# Designing a minibinder for a bacterial DUF1937 protein

The target is a bacterial DUF1937 domain-containing protein, and the sequence used here may be just one domain of it. The site in question consists of a helix, the loop leading into it, a second loop and the end of the chain.

Target sequence: MISKKIYLASPYSAINPAIREARHLSVCRKAGELMRAGYIVFSPIAHSHPIAEVCELPKDWEFWKKYDKTFIDWCDELWILMLPGWKTSKGVSAEVELAMALGKFIKHIPRG

Starting binder, 77 residues: SREEIKRMLAQLKRAEKNAEAMIRDYKAEIRLIETYMEKHPGENEEENEEDLEEYYDELENAEIMLEDFREQIKELQ

The two are predicted to dock like this:
């Protein structure tokens, strides 16, 4: 096995949509960095943010959880991107709980 | 020791570049956040200010790191 499959968890939800945009941009930058390093990366935010914005889809966990569960099950490891707000993110906490229940290795990584 | 200094200098210059990029990104993100708040005065001020403060804290941390890296580079040259 050469390419490790990474579920890249990061904070997203905020009342201020500019913070959601900043978080989306940040995780896209990190995902690209990891892809260049040879990882197979799935970021739920890089996936859901542009689709939900363009198509005006729900942004709640009930709508997106089937995608999150699918890719957490797919991944080898779940990595937490430590952007501002990561410690208190309910979404990241939920994803970590699911990954732990599935026996996935959890790793924290810095923004830069 | 000469080769060690050369390797340390290369590592510090890479760290310097990374810190510069982080500062640039945080500043751009802060500007976006502040622009939104200016256009929506009075909306969720406490929460927005708390979130923004976290970004400023991280910017300050990155600026302190950059200054430290530059001083170490200066000392090795």
């Amino acid at each position: 096995m050469i390419s490790k499959k990474i579920y890249l968890a990061s904070p997203y939800s905020a009342i201020n949509p500019a913070i959601r945009e900043a978080r989306h941009l940040s995780v896209c930058r990190k995902a690209g960095e990891l892809m260049r390093a040879g990882y197979i990366v799935f970021s739920p935010i890089a996936h859901s943010h542009p689709i939900a914005e363009v198509c005006e889809l729900p942004k709640d966990w009930e709508f997106w959880k089937k995608y999150d569960k699918t890719f957490i099950d797919w991944c080898d490891e779940l990595w937490i991107l430590m952007l501002p707000g990561w410690k208190t993110s309910k979404g990241v906490s939920a994803e970590v709980e699911l990954a732990m229940a599935l026996g996935k290795f959890i790793k924290h990584i810095p923004r830069g | 020791s000469r080769e060690e200094i050369k390797r340390m200098l290369a590592q510090l210059k890479r760290a310097e570049k990374n810190a510069e990029a982080m500062i640039r990104d945080y500043k751009a993100e802060i500007r976006l956040i502040e622009t939104y708040m200016e256009k929506h005065p009075g909306e969720n001020e406490e929460e927005n200010e708390e979130d923004l403060e976290e970004y400023y804290d991280e910017l300050e941390n990155a600026e302190i790191m950059l200054e430290d890296f530059r001083e170490q580079i200066k000392e090795l040259q």

Every structure and outcome described here is computed from a model of the binding interface, and none is measured.

Each variant is made from the reference, meaning the best design so far, and is compared with it. Residues belong to the binder unless they are marked as the target's. The first reference is the starting design, which cannot be placed on the target with confidence.

## The binder's first and second helices

Does the D25W/Y36N variant retain, exceed or fall short of the predicted binding of the reference?

Result: It falls short. On the first helix, acidic Asp25 becomes a bulky tryptophan and aromatic Tyr36 becomes a small, polar asparagine. Neither design has a dependable position on the target, so contacts cannot explain the decline.

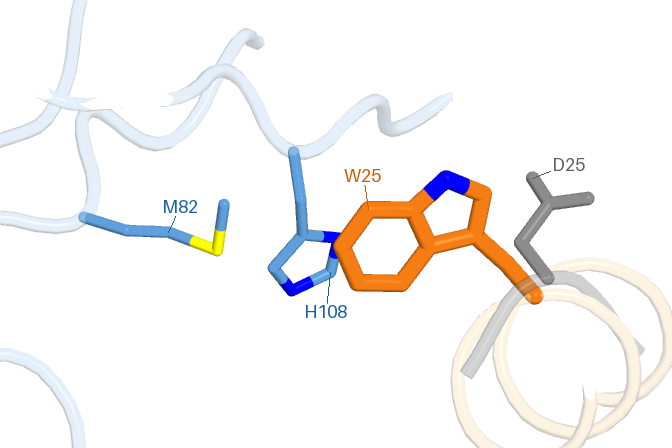
D25W near target Met82 and His108, with the old binder laid onto the new pose, the old side chain in gray, the new one in orange and target residues in blue. In every panel, a dashed line is a polar contact in that particular model; the discussion ignores those that don't recur across predictions.

True or false: I33K makes the design a weaker predicted binder of the target.

Result: True, it is predicted to be weaker. A branched hydrophobic side chain on the first helix gives way to a flexible, charged one. The placement is uncertain before and after, which leaves the cause open.

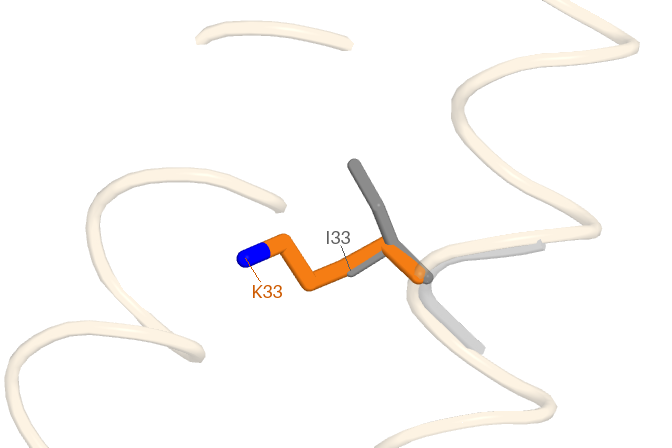
I33K, with the old binder laid onto the new pose and no target residue close enough to draw.

What impact does I33A/E54N have on modelled binding strength?

Result: Modelled binding strength decreases. Ile33 shrinks to alanine, and position 54 on the second helix loses its negative charge. Again there is no reliable interface to interpret, and the starting design remains the reference.

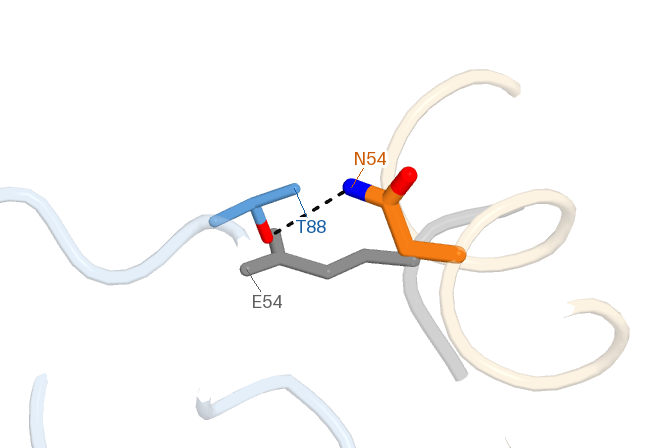
E54N near target Thr88, with the old binder laid onto the new pose.

Does D51V retain, exceed or fall short of the reference's computed binding?

Result: It exceeds it by a wide margin. The binder now takes up a well-defined position, with Val51 on the second helix resting against target Ile19. A likely reason is that aspartate is costly to bury beside a hydrophobic side chain, whereas valine suits such a neighbour. D51V is carried forward.

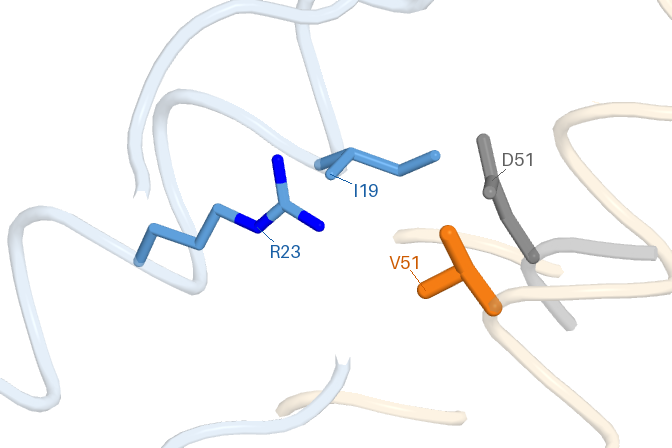
D51V beside target Ile19 and Arg23.

## Around target Pro84 and Ala22

True or false: E58F weakens predicted binding.

Result: True, predicted binding becomes much weaker. Phe58 lies against target Pro84, just as Glu58 does, and Leu32 gains a contact with target Glu21. These contacts do not account for so large a loss. The reference keeps Glu58.

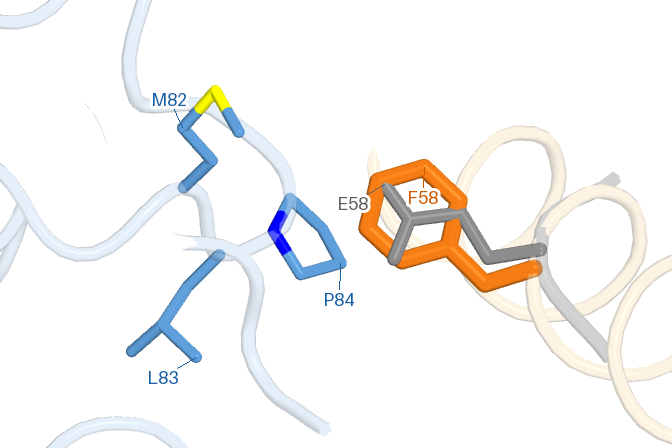
E58F beside target Met82, Leu83 and Pro84.

How does E29F affect the expected binding strength of this binder?

Result: Expected binding strength drops sharply. In this reference, Glu29 touches target Ala22, hydrogen bonds to target Ser26 and forms salt bridges with target Arg29 and Arg111. Phe29 meets target Ala22 and Leu25 but cannot supply those polar bonds, which probably matter in this arrangement.

Other contacts shift too. Glu54 gains a salt bridge with target Arg111, for example, while Tyr26, Tyr36 and Glu47 come away from target Arg111, Ala18 and Ala14, respectively. The variant is set aside.

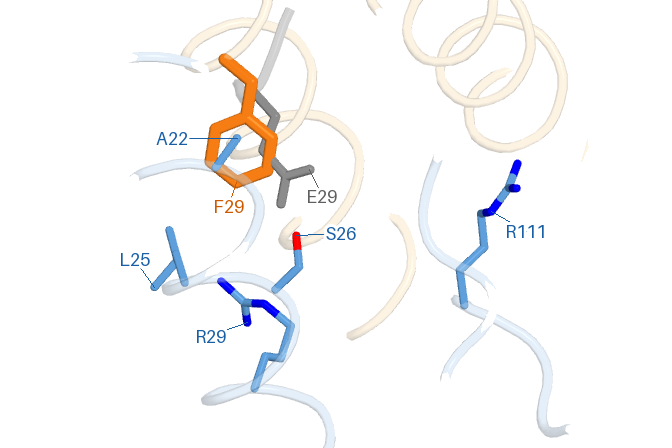
E29F among target Ala22, Leu25, Ser26, Arg29 and Arg111.

Is Y55R predicted to retain, exceed or fall short of the binding of the reference?

Result: It falls far short. Tyr55 rests on target Pro84, and with arginine in its place the binder can no longer be positioned reliably. Aromatic rings often sit well against proline, and a flexible, positive side chain may be a poor substitute. Tyr55 stays.

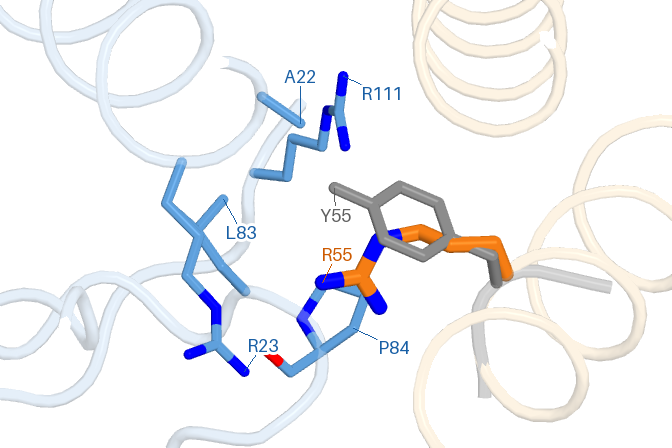
Y55R laid onto the earlier design's pose, near target Ala22, Arg23, Leu83, Pro84 and Arg111.

## The binder's loop and its flanking helices

True or false: N44G makes the design a weaker binder in the model.

Result: False, it becomes a stronger predicted binder. Asn44, in the loop between the first two helices, lies against target Ile15, whereas Gly44 only grazes it. Since direct contact diminishes, the benefit may come from the backbone: glycine allows turns that strain other residues. N44G joins D51V in the reference.

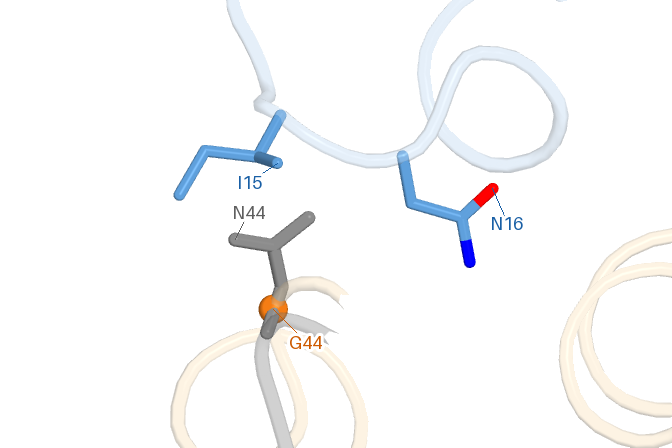
N44G beside target Ile15 and Asn16.

With Gly44 in place, what does E58F do to computed binding strength?

Result: Computed binding strength decreases. Glu58 contacts target Pro84, and the phenylalanine ring reaches both that residue and target Leu83. The added hydrophobic contact does not yield a better design, perhaps because a bulky ring fits poorly at this position. The reference is unchanged.

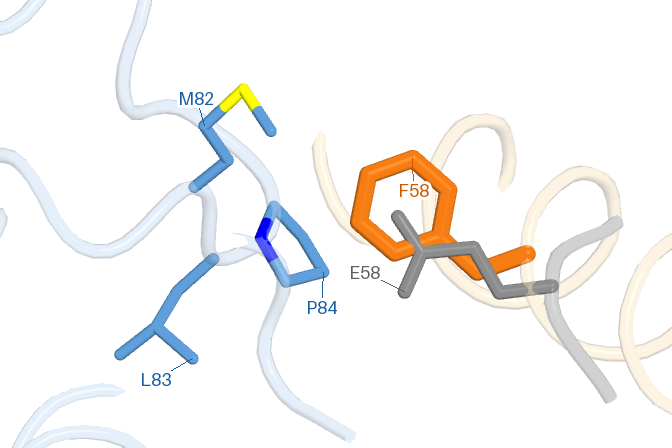
E58F with target Met82, Leu83 and Pro84.

Does the E29W variant retain, exceed or fall short of the reference's modelled binding?

Result: It falls short by a long way. Trp29 keeps the contact with target Ala22 but gives up the hydrogen bond to target Ser26 and the salt bridges to target Arg29 and Arg111. Asp25, Tyr26 and Tyr36 also lose their packing against target Arg29, Arg111 and Ala18, respectively. As with phenylalanine, a ring seems unable to repay the loss of this polar network, and the variant is dropped.

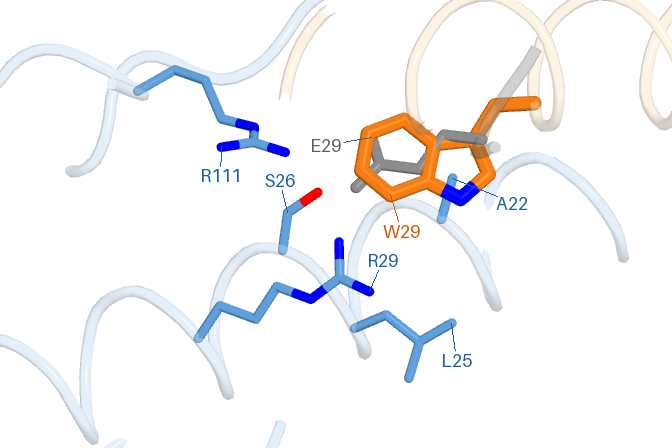
E29W among target Ala22, Leu25, Ser26, Arg29 and Arg111.

## The target helix and the loops beside it

True or false: L32K/E38A lowers predicted affinity for the target.

Result: False, predicted affinity rises. Leu32 only brushes target Ala18, Glu21, Ala22 and Leu25, while Lys32 forms a salt bridge with target Glu21. Position 38 has no consistent target contact in either form, so the new charge pair is the likelier cause, although neither mutation is tested alone.

Elsewhere, Ile33 gains a backbone hydrogen bond with target Asn16, and Asp25 stops packing against target Arg29. Glu29 loses its bonds to target Ser26 and Arg29. Both mutations enter the reference.

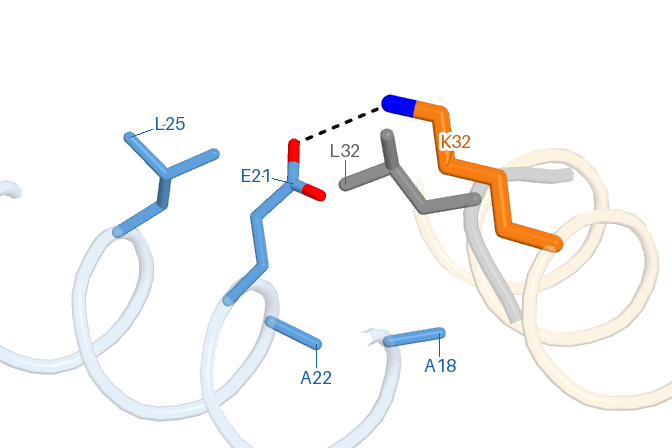
L32K beside target Ala18, Glu21, Ala22 and Leu25.

What is the impact of E58F on predicted binding strength now that the reference carries Lys32 and Ala38?

Result: Predicted binding strength decreases. Here Glu58 only skims target Met82 and Pro84, and Phe58 settles more fully against the proline. Closer packing once more comes with a poorer outcome, which the contacts alone do not explain. Glu58 is kept.

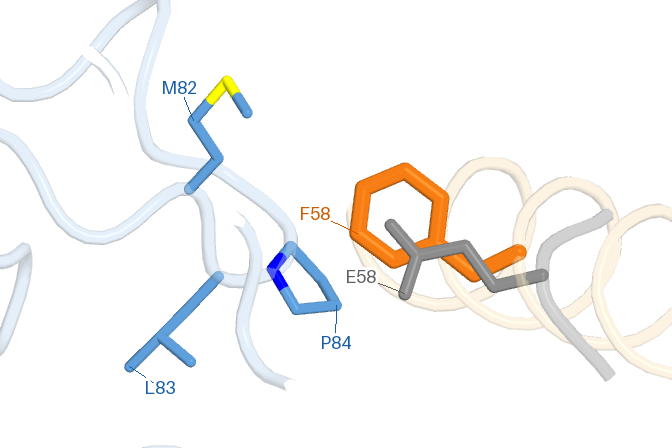
E58F next to target Met82, Leu83 and Pro84.

Is E47S/Y55F/E58W expected to retain, exceed or fall short of the binding of the reference?

Result: It falls far short, and the binder's position becomes uncertain. In the reference, Glu47 touches target Ala14 and hydrogen bonds to the backbone of target Ile15. Tyr55 rests on target Pro84, and Glu58 lightly touches the same loop. Shortening residue 47, removing the hydroxyl at 55 or adding bulk at 58 could each contribute, and their effects cannot be separated. None is kept.

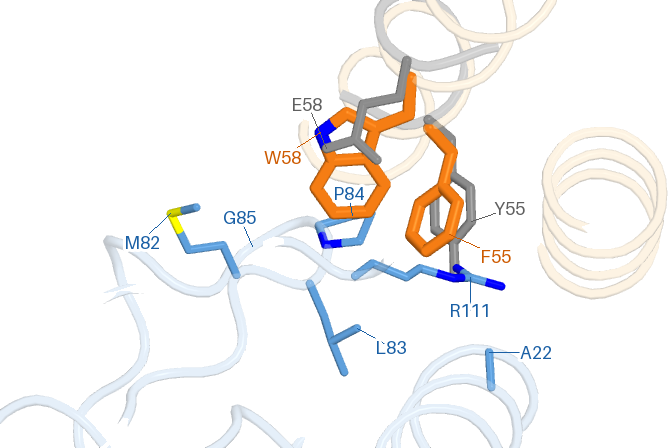
E58W and Y55F laid onto the earlier design's pose, near target Ala22, Met82, Leu83, Pro84, Gly85 and Arg111.

True or false: Q11E/A21Q/E29F makes the design a weaker predicted binder.

Result: False, it is predicted to bind more strongly. Residue 11 has no lasting target contact before or after, but Gln21 reaches target Arg29, which Ala21 does not. Phe29 keeps the contact with target Ala22 and trades a salt bridge with target Arg111 for packing against target Leu25.

Asp25 also regains its contact with target Arg29. Glu47 exchanges its hydrogen bond to the backbone of target Ile15 for contact with target Ile19 and a salt bridge to target Arg23, while Tyr26 leaves target Arg111.

E29F alone is very damaging in an earlier reference. By now, however, Glu29 has already lost part of its polar network, so replacing it may cost less, and Gln21 may compensate. No single mutation can take the credit, and all three are carried forward.

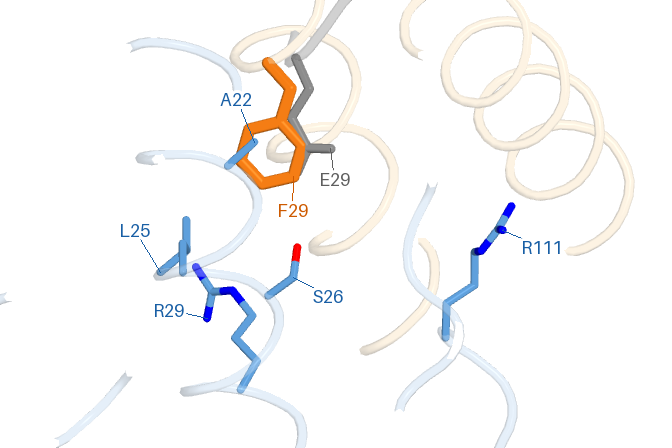
E29F with target Ala22, Leu25, Ser26, Arg29 and Arg111.

How does K32L/N48D/E58F change modelled binding strength?

Result: Modelled binding strength decreases. Returning to Leu32 removes the salt bridge with target Glu21 and leaves only a faint touch on target Ala18. Asp48 preserves the packing and hydrogen bond that Asn48 makes with target Asn16. Phe58 lies against target Pro84 and Arg111 but lacks the salt bridge that Glu58 now makes to that arginine.

Tyr26 gains a hydrogen bond to target Arg111, yet Glu54 loses its salt bridge there and Glu47 parts from target Ile19 and Arg23. The lost charge pairs plausibly explain the decline, though the mutations share the blame in unknown proportions. The reference stands.

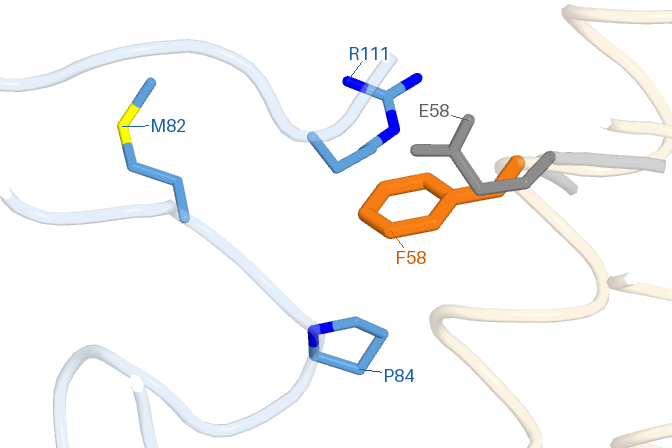
E58F beside target Met82, Pro84 and Arg111.

## The target's Ile15 to Ile19 stretch and Arg111

Does V51I/E63K retain, exceed or fall short of the computed binding of the reference?

Result: It roughly retains it. Ile51 contacts target Ile19 and Pro84 as Val51 does, suggesting room for a slightly larger branched side chain. Residue 63 makes no stable target contact with either charge. Glu47 loses its contacts with target Ile19 and Arg23 at little apparent net cost. With no clear gain, the variant is not adopted.

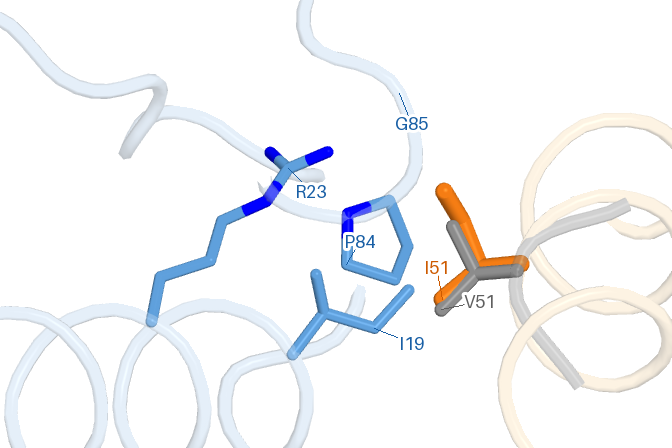
V51I among target Ile19, Arg23, Pro84 and Gly85.

True or false: E43D weakens expected binding to the target.

Result: False, expected binding barely shifts. This loop residue makes only glancing contact with target Ile15 as either glutamate or aspartate, so shortening it while keeping the charge probably disturbs little. The reference keeps Glu43.

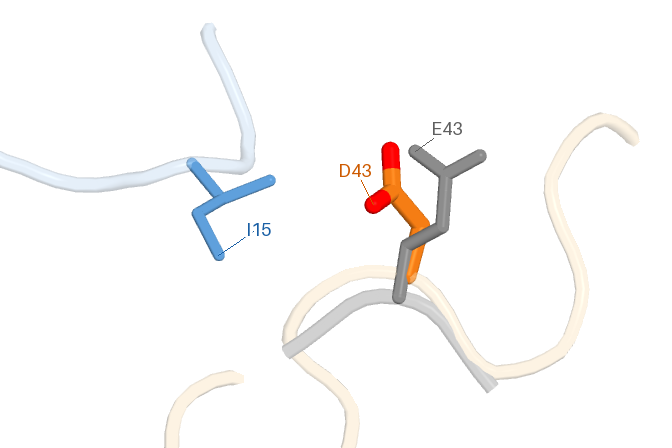
E43D beside target Ile15.

What effect does E58T have on predicted binding strength?

Result: Predicted binding strength is essentially unaffected. Thr58 still lies against target Arg111, with a hydrogen bond replacing the salt bridge, while Glu47 lets go of target Ile19 and Arg23. A small polar side chain appears able to stand in for glutamate here, unlike the aromatic rings tried. The reference is unchanged.

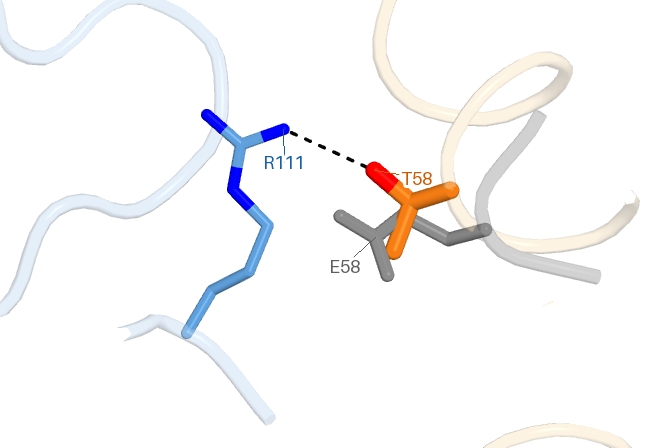
E58T beside target Arg111.

Does Y36F retain, exceed or fall short of the reference's predicted binding?

Result: It retains it, more or less. Both rings sit against target Asn16 and Pro17, which suggests that the ring provides the contact and the hydroxyl adds little. Tyr36 remains in the reference.

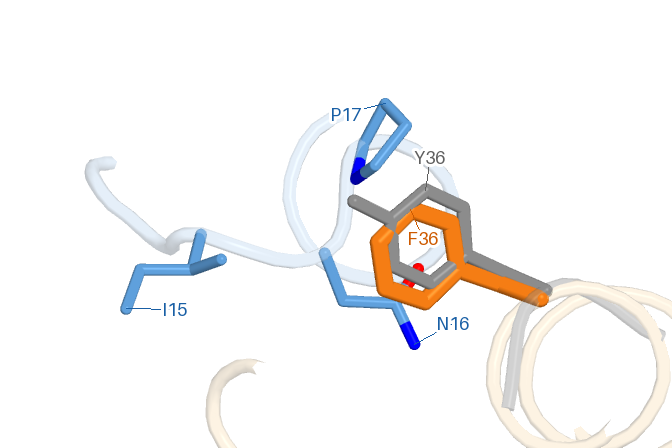
Y36F beside target Ile15, Asn16 and Pro17.

## The whole interface

The best design overall is the Q11E/A21Q/E29F variant, which also inherits D51V, N44G and L32K/E38A. Its predicted binding is far better than that of the starting design, and its interface is modelled with confidence.

Final binder sequence: SREEIKRMLAELKRAEKNAEQMIRDYKAFIRKIETYMAKHPGEGEEENEEVLEEYYDELENAEIMLEDFREQIKELQ

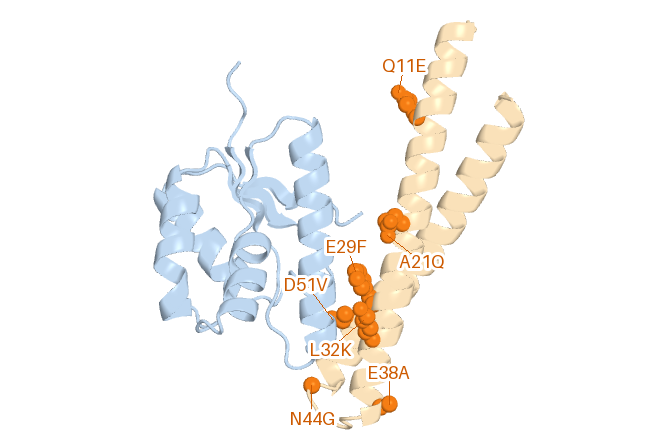
The whole final complex, with the target in pale blue, the binder in pale orange and the side chains that differ from the start as orange spheres.

The predictions favor a hydrophobic centre. The clearest preference is for a branched, nonpolar side chain at binder position 51 against target Ile19 and Pro84: valine gives a large gain on its own, and isoleucine appears tolerated. Around it, Ile33 covers target Ala18 and Ile19, Phe29 meets target Ala22 and Leu25, and Tyr55 rests on target Pro84. Either tyrosine or phenylalanine serves at position 36, against target Asn16 and Pro17.

Around that centre, the predictions favor complementary charges and polar groups. Lys32 pairs with target Glu21, Asp25 with target Arg29, and Glu54 and Glu58 with target Arg111, although threonine does about as well at 58. Glu47 pairs with target Arg23, but that bridge can disappear with little change. Asn48 hydrogen bonds to target Asn16, Gln21 and Met22 touch target Arg29 and Gly112, respectively, and glycine is preferred over asparagine at loop position 44.

The predictions argue against aspartate at 51, arginine at 55 and bulky aromatic rings at 58. At position 29 they depend on context: a ring does badly where it displaces a glutamate with a full polar network, and phenylalanine succeeds only alongside other mutations, after that network has thinned.